The binder covers a largely helical surface near the N-terminus of phosphoribosyl-AMP cyclohydrolase from Actinomycetes. Leucine, isoleucine and threonine side chains share this surface with several glutamates, and loops lie along its edges.

The target sequence is: MSNELTLETIGDVLERAQFGTDGLLPAIIQQWDTNEVLMLGYMNAEALTRTLTEGRVTFYSRSRQELWRKGDTSGHRQYVRTAALDCDRDALLVGVEQVGPACHTGAHSCFEVDPLVPHQGFSDE

The starting design is a helical minibinder of 71 residues: SNAVLTPTQRRVHREIVRIAAKNMKAAKKSKKALKQAYFKADQLEKKAKKYDNDKALIIVNILRKFLDALQ

The predicted pose of the binder on its target:
Amino acid sequence: MSNELTLETIGDVLERAQFGTDGLLPAIIQQWDTNEVLMLGYMNAEALTRTLTEGRVTFYSRSRQELWRKGDTSGHRQYVRTAALDCDRDALLVGVEQVGPACHTGAHSCFEVDPLVPHQGFSDE
Amino acid sequence: SNAVLTPTQRRVHREIVRIAAKNMKAAKKSKKALKQAYFKADQLEKKAKKYDNDKALIIVNILRKFLDALQ
């Protein structure tokens, strides 16, 4: 009961989530057992609802103006294990069981693809 | 269409959630209640559209999917 997703719970989440002016909420996708950040995607209210109710991650593509459920074409599915809004409720963190690589490049994480080298040190000025 | 609900849209959203949840529970109890729940879903859809409340439309669609599964 307290852990079950109800219509009231979905209604409350949709009211509380702080979608941007474009109607989208950024979603950070994290490997559930390692905490590796896999990718960043975007969800409209329908995508968020499907992600929370279907057990698989659904994103919204602004460029294609359509929902897309991760892995339907590639087979690289993202099974939902956990989900949380951040403190300002303007971002979602989804813990997933990732099938195969998360990135279309073939990498397990999209953040392996183009590493940067930040300066290691700081100034207190 | 509306990223941030206006106060009126928020009130309508909450009302639609409450009514939809009530009818979802009632629909389990009899074929008559199921029929009434479909009628109420149509009314809620009209109201959500009247207030341009796409989040409330999602709630109505959840109700309809649940009712379809009961048939």
């Amino acid at each position: 009961m307290s852990n079950e997703l109800t219509l009231e719970t979905i209604g409350d989440v949709l009211e509380r989530a702080q979608f941007g002016t474009d109607g989208l909420l950024p979603a950070i996708i994290q490997q559930w057992d390692t905490n590796e950040v896999l990718m960043l995607g975007y969800m409209n209210a329908e995508a968020l609802t499907r992600t929370l109710t279907e057990g698989r991650v659904t994103f919204y593509s602004r460029s294609r103006q359509e929902l897309w459920r991760k892995g339907d074409t590639s087979g690289h599915r993202q099974y939902v294990r956990t989900a949380a809004l951040d403190c300002d409720r303007d971002a979602l963190l989804v813990g997933v069981e990732q099938v195969g690589p998360a990135c279309h490049t073939g990498a397990h994480s999209c953040f392996e693809v183009d590493p940067l080298v930040p300066h290691q040190g700081f100034s207190d000025e | 269409s509306n990223a941030v609900l206006t106060p009126t849209q928020r009130r309508v959203h909450r009302e639609i959630v409450r009514i939809a949840a009530k009818n979802m529970k009632a629909a389990k109890k009899s074929k008559k209640a199921l029929k009434q729940a479909y009628f109420k879903a149509d009314q809620l859809e009209k109201k959500a559209k009247k207030y341009d409340n796409d989040k409330a439309l999602i709630i109505v669609n959840i109700l309809r999917k649940f009712l379809d599964a009961l048939q």

All structures and outcomes here are computed rather than measured, with each effect judged by comparing predicted interfaces. Every substitution is in the binder, and each trial is compared with the current lead, initially the starting design.

Trial 1 combines R10→V, A21→V and L63→V, and is predicted to bind far more weakly. In the lead, helix 1 sets R10 in a salt bridge with target E15 and A21 against target E8, while L63 on helix 3 grazes target L7. Valine cannot form that bridge, but the variant has no reliable placement, and the cause remains open.

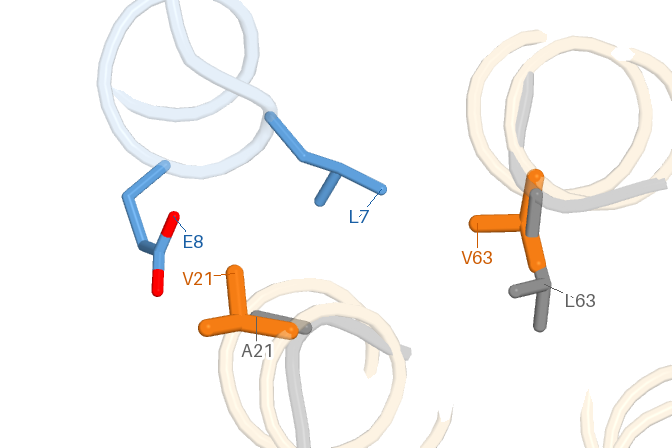
A21→V and L63→V are overlaid on the lead's pose beside target L7 and E8, with old side chains gray, new ones orange and target residues blue. Each close-up shows one of several predicted models, with close polar atoms joined by dashes; the text goes by what most predictions agree on, which may be fewer bonds.

In trial 2, R14→E with I62→Y gives much weaker predicted binding. R14 on helix 1 also pairs with target E15, and I62 on helix 3 rests against target T49. The variant's position is uncertain; charge repulsion and the bulk of tyrosine are both plausible causes.

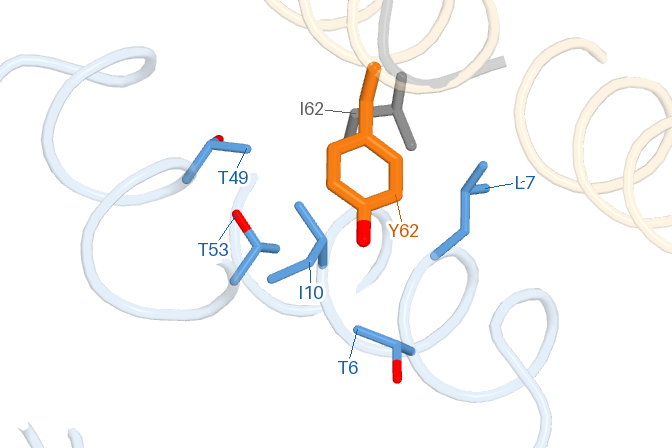
I62→Y is shown with target L7, I10, T49 and T53.

Trial 3 makes A21→L alone, and the design is predicted to bind far more weakly. The alanine lies against target E8, and with leucine no dependable complex emerges. This suggests a close approach with room for a methyl group but not for leucine.

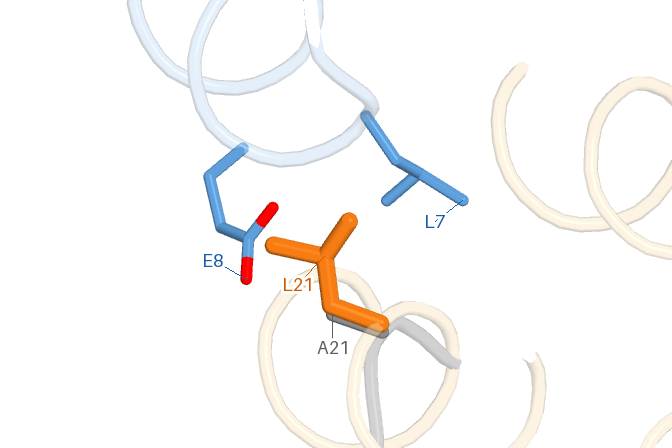
A21→L is overlaid on the lead's pose near target L7 and E8.

Trial 4 pairs R14→N with A21→H, and predicted binding weakens sharply. Asparagine lacks the charge and reach that R14 offers target E15, while histidine may crowd target E8. Neither idea can be checked, since the variant cannot be placed with confidence.

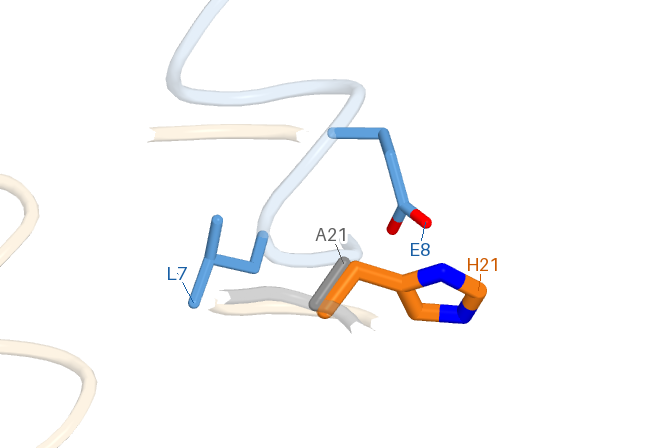
A21→H is superimposed on the lead's pose beside target L7 and E8.

With R10→K, R14→A and K55→R, trial 5 is predicted to bind much more weakly. Both partners of target E15 change, as does K55 on helix 3, which hydrogen-bonds to the backbone of target L14 and lies against L14 and F19. No trustworthy arrangement results. Only alanine removes a charge, but the altered shapes of the other two could also matter.

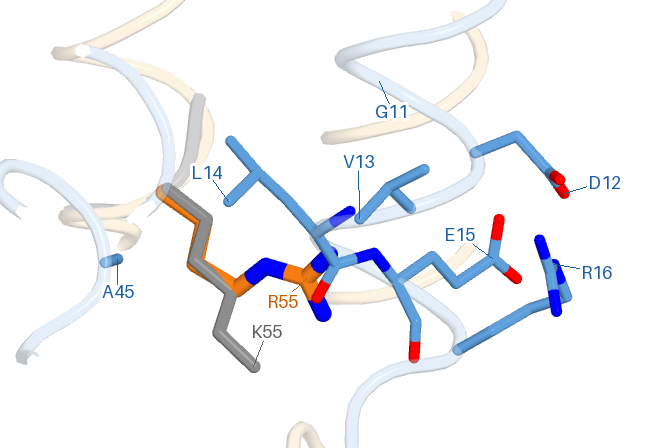
K55→R is laid onto the lead's pose near target L14, E15 and A45.

Trial 6 introduces H13→K, R14→T and K25→R along helix 1, and modelled binding is far weaker. In the lead, H13 covers target G11 and hydrogen-bonds to its backbone, whereas K25 only brushes target E8. Threonine cannot replace the R14 salt bridge, although the new contacts are too uncertain to interpret.

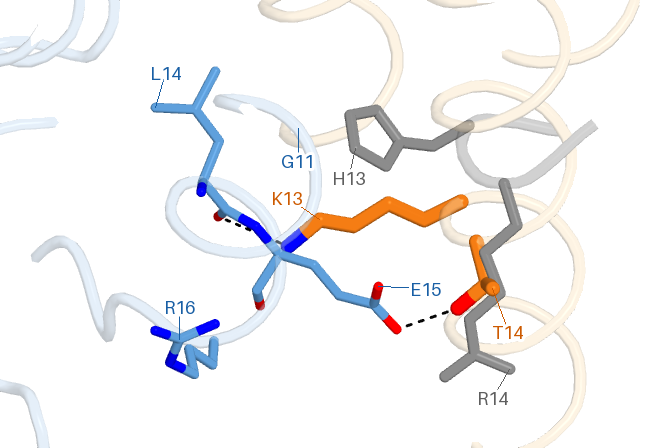
H13→K and R14→T appear with target G11, L14 and E15.

R10→M, M24→I and K25→M make up trial 7, which is expected to bind far more weakly. Helix 1 loses two positive charges near an acidic surface, and M24, which touches target L7, becomes a stiffer, β-branched residue. Either effect might explain why no convincing complex forms in the prediction.

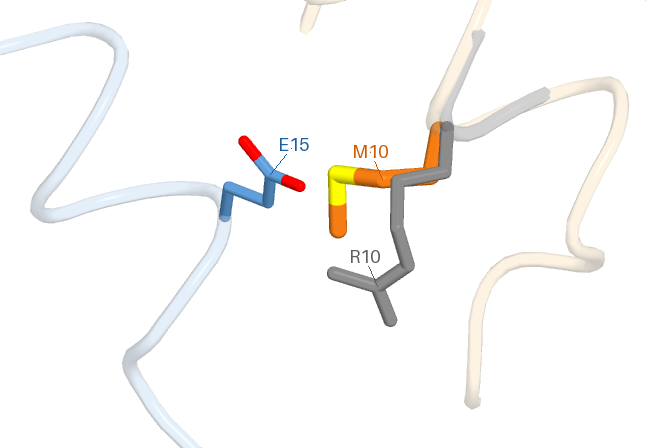
R10→M is overlaid on the lead's pose next to target E15.

Trial 8 carries V4→K, H13→L and K55→M, and predicted binding is about unchanged. The backbone hydrogen bonds to target G11 and L14 both disappear. M55 keeps contact with target L14 and F19 and adds A45, while L13 and the loop residue K4 only skim the target. The two hydrogen bonds therefore seem dispensable, at least in this combination, and the lead stays as it is.

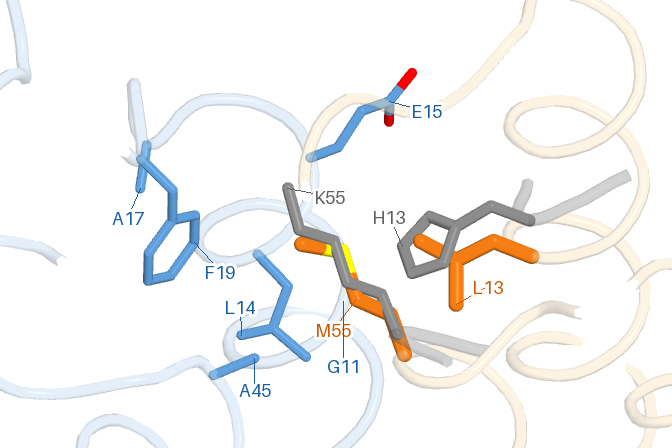
K55→M and H13→L are shown with target G11, L14, F19 and A45.

A20→W, the sole substitution in trial 9, greatly weakens predicted binding. A20 on helix 1 sits against target L7, and the tryptophan variant finds no well-defined position. The large indole probably does not fit where the helices meet.

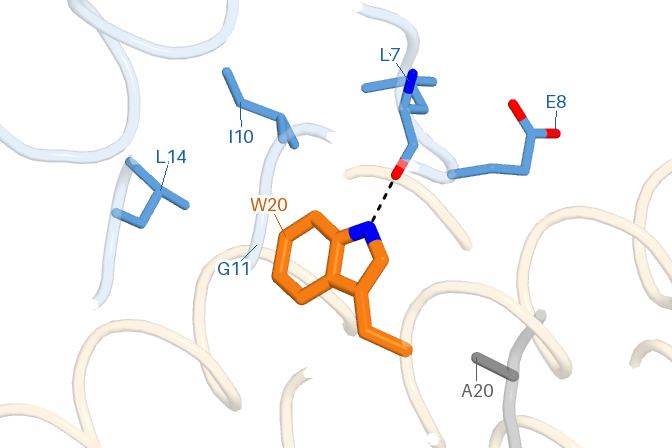
A20→W is drawn among target L7, E8, I10 and G11.

Trial 10 combines A3→E, K49→E and K55→M, and is predicted to bind about as tightly as the lead. Loop residue 3 goes from glancing contact to lying against target F19 and G23, and position 49 on helix 2 makes no lasting contact either way. M55 again covers target L14 and F19, suggesting that the hydrocarbon part of lysine does useful work here. None of these substitutions is kept.

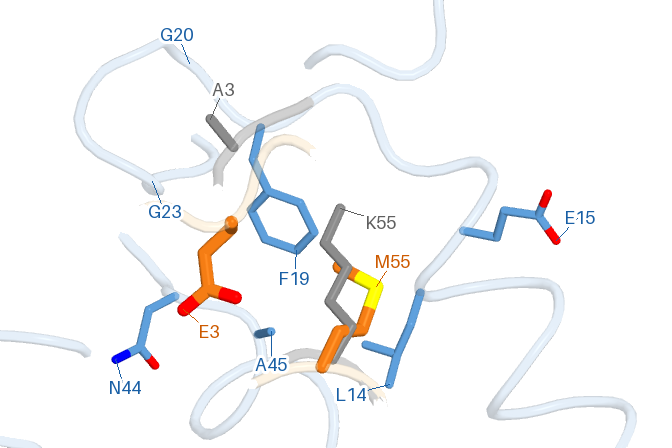
K55→M and A3→E appear beside target L14, F19 and G23.

In trial 11, M24→L is predicted to make the design bind more tightly. Both side chains touch target L7, but their surroundings shift: L63 and F66 on helix 3 now engage that leucine as A20 and I59 release it, and K55 reaches target A45. The less flexible leucine may settle the helices better around target L7. This variant becomes the current lead.

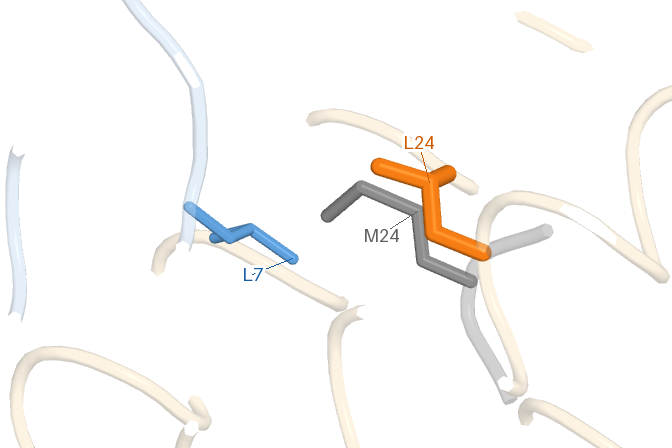
M24→L is shown against target L7.

Trial 12 adds V17→K and I62→L, and is predicted to bind far more tightly. On helix 1, K17 keeps the contact with target E8, adds G11 and forms a salt bridge with D12. L62 stays on target L7 and I10 while exchanging T49 for T53, and binder L24 and K25 reach target E4. Charge pairing and a better hydrophobic fit could each contribute, and both substitutions pass into the current lead.

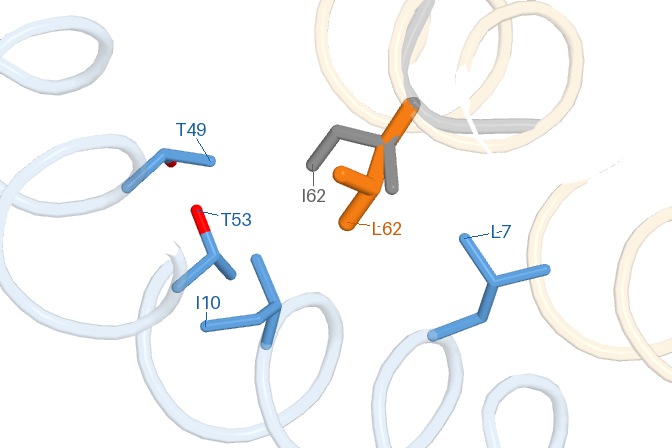
I62→L is drawn with target L7, I10, T49 and T53.

Trial 13 joins A21→V to F66→R, giving much weaker predicted binding. V21 touches target L7 and E8, where alanine touches E4 and E8. R66 gives up the ring's contacts with target N3, T6 and L7 for a salt bridge to E4 and a hydrogen bond to the L5 backbone. Binder L24 and K25 also leave the target's N-terminal loop, so the polar gains may not repay the lost packing.

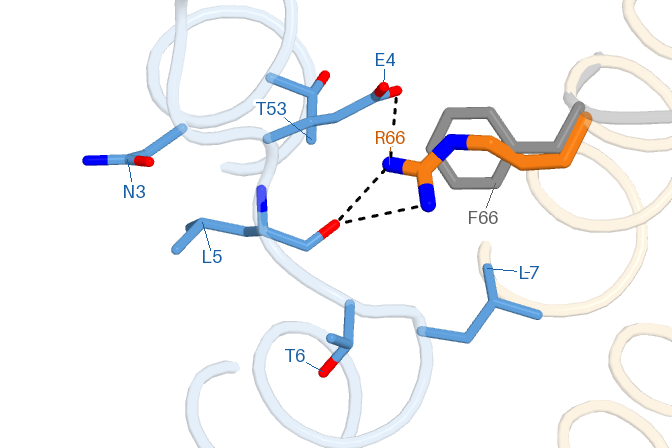
F66→R appears alongside target N3, E4, L5, T6 and L7.

With A20→Y and K55→W, trial 14 is predicted to bind far more weakly. Large rings replace an alanine that now just grazes target L7 and a lysine lying over target L14 and F19. Crowding at either site is plausible, but there is no reliable bound structure to show it.

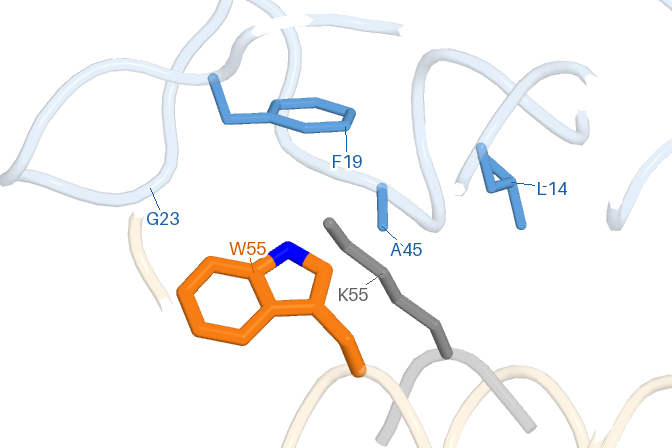
K55→W is shown near target L14, F19, G23 and A45.

Trial 15 makes F66→R by itself, and predicted binding is much weaker. Arginine keeps contact with target L7 and bonds to the L5 backbone, but loses N3 and T6 and forms no salt bridge. Binder L24 and K25 again release the N-terminal loop. Since this substitution suffices for a large loss, trial 13 says little about valine at position 21.

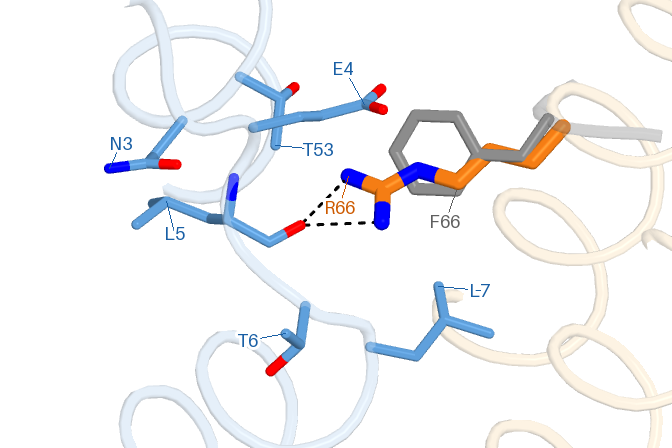
F66→R is drawn with target E4, L5, L7 and T53.

Trial 16 combines L5→M, K17→V and F66→R, and is predicted to bind more tightly. Binder loop residue 5, previously without a stable contact, now lies against target E15. V17 keeps target E8 but gives up G11 and the D12 bridge. R66 replaces the ring's contacts at target N3 and T6 with both the E4 salt bridge and the L5 backbone bond, while retaining L7. The value of arginine thus appears to depend on its context, although no single substitution can take the credit. All three enter the current lead.

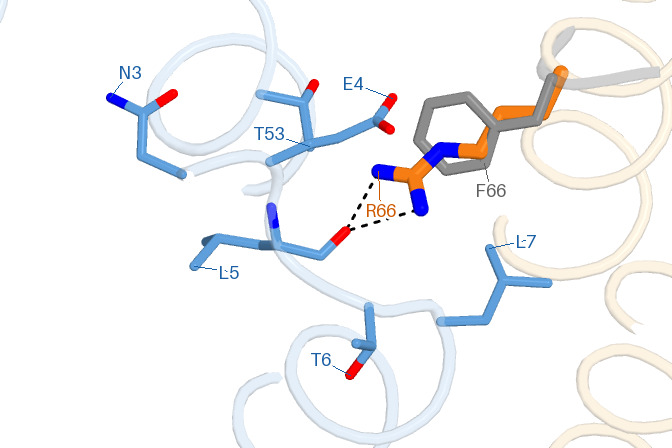
F66→R is shown beside target E4, L5, T6 and L7.

In trial 17, A20→M leaves the design predicted to bind far more weakly. Both residues merely brush target L7; elsewhere, I59 gains target L7 and L14, and A3 loses target T21. These contacts do not explain so large a loss, though it agrees with the other variants that enlarge position 20.

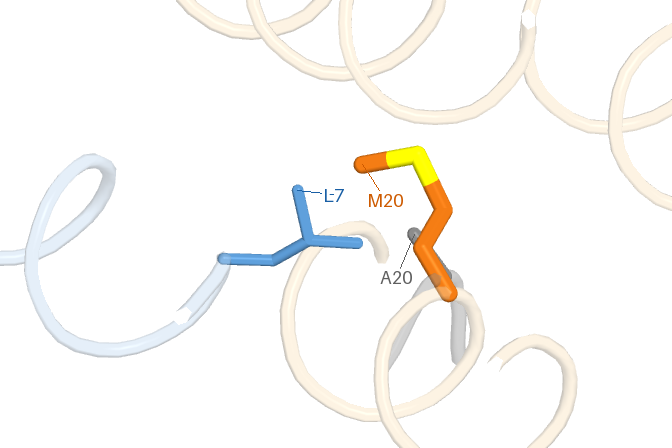
A20→M appears next to target L7.

Trial 18 pairs I59→V with L62→F on helix 3, and modelled binding weakens greatly. I59 fits against target I10 and G11, whereas the shorter valine makes only glancing contacts. F62 keeps target L7 and I10 and adds T53, but R66 loses target L7. A gap at position 59 or excess bulk at 62 could be responsible.

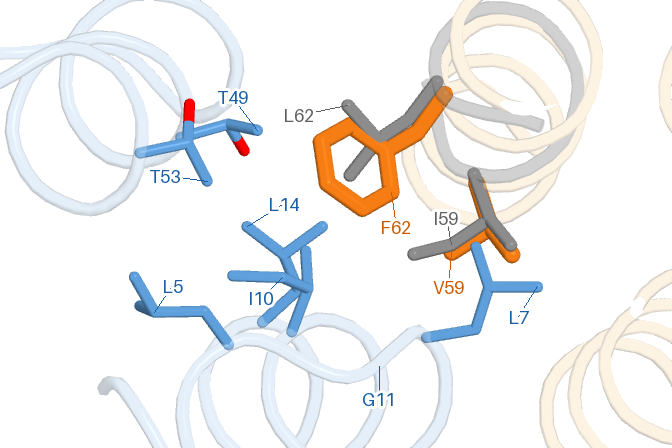
L62→F and I59→V are drawn with target L7, I10, G11 and T53.

The best design overall comes from trial 16. It differs from the start by L5→M, M24→L, I62→L and F66→R, and is predicted to bind far more tightly, with a confidently modelled interface.

Its sequence is: SNAVMTPTQRRVHREIVRIAAKNLKAAKKSKKALKQAYFKADQLEKKAKKYDNDKALIIVNLLRKRLDALQ

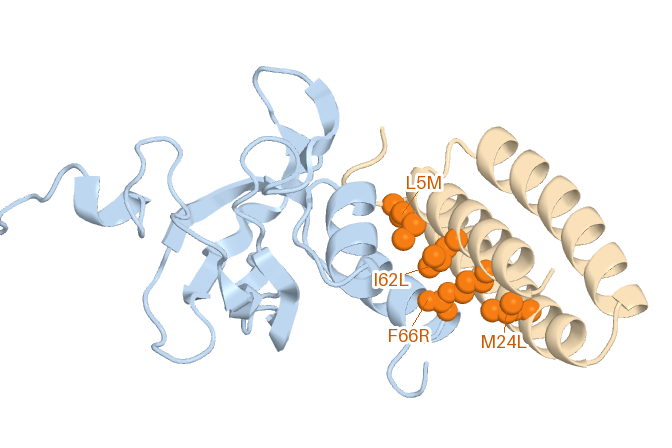
The whole final complex shows the target in pale blue and the binder in pale orange, with side chains that differ from the start as orange spheres.

For this target, the predictions favor an aliphatic center bordered by positive charge. Binder L24, L62 and L63 surround target L7, I59 and L62 cover I10, and I58 spans L14, A45, E46 and T49. Leucine at position 24 is the one gain shown in isolation. At the border, binder R10 and R14 pair with target E15, K65 with target E54, and R66 with target E4, though R66 is favored only alongside M5 and V17. Position 55 suits a long, flexible chain over target L14 and F19, with methionine tolerated in place of lysine in the combinations tried.

The predictions also favor keeping alanine at positions 20 and 21, where bulky side chains are best avoided. Variants that replace R10 or R14, or put an aromatic ring at position 55 or 62, are all predicted to bind much more weakly, but each carries other substitutions, so those cautions are less certain.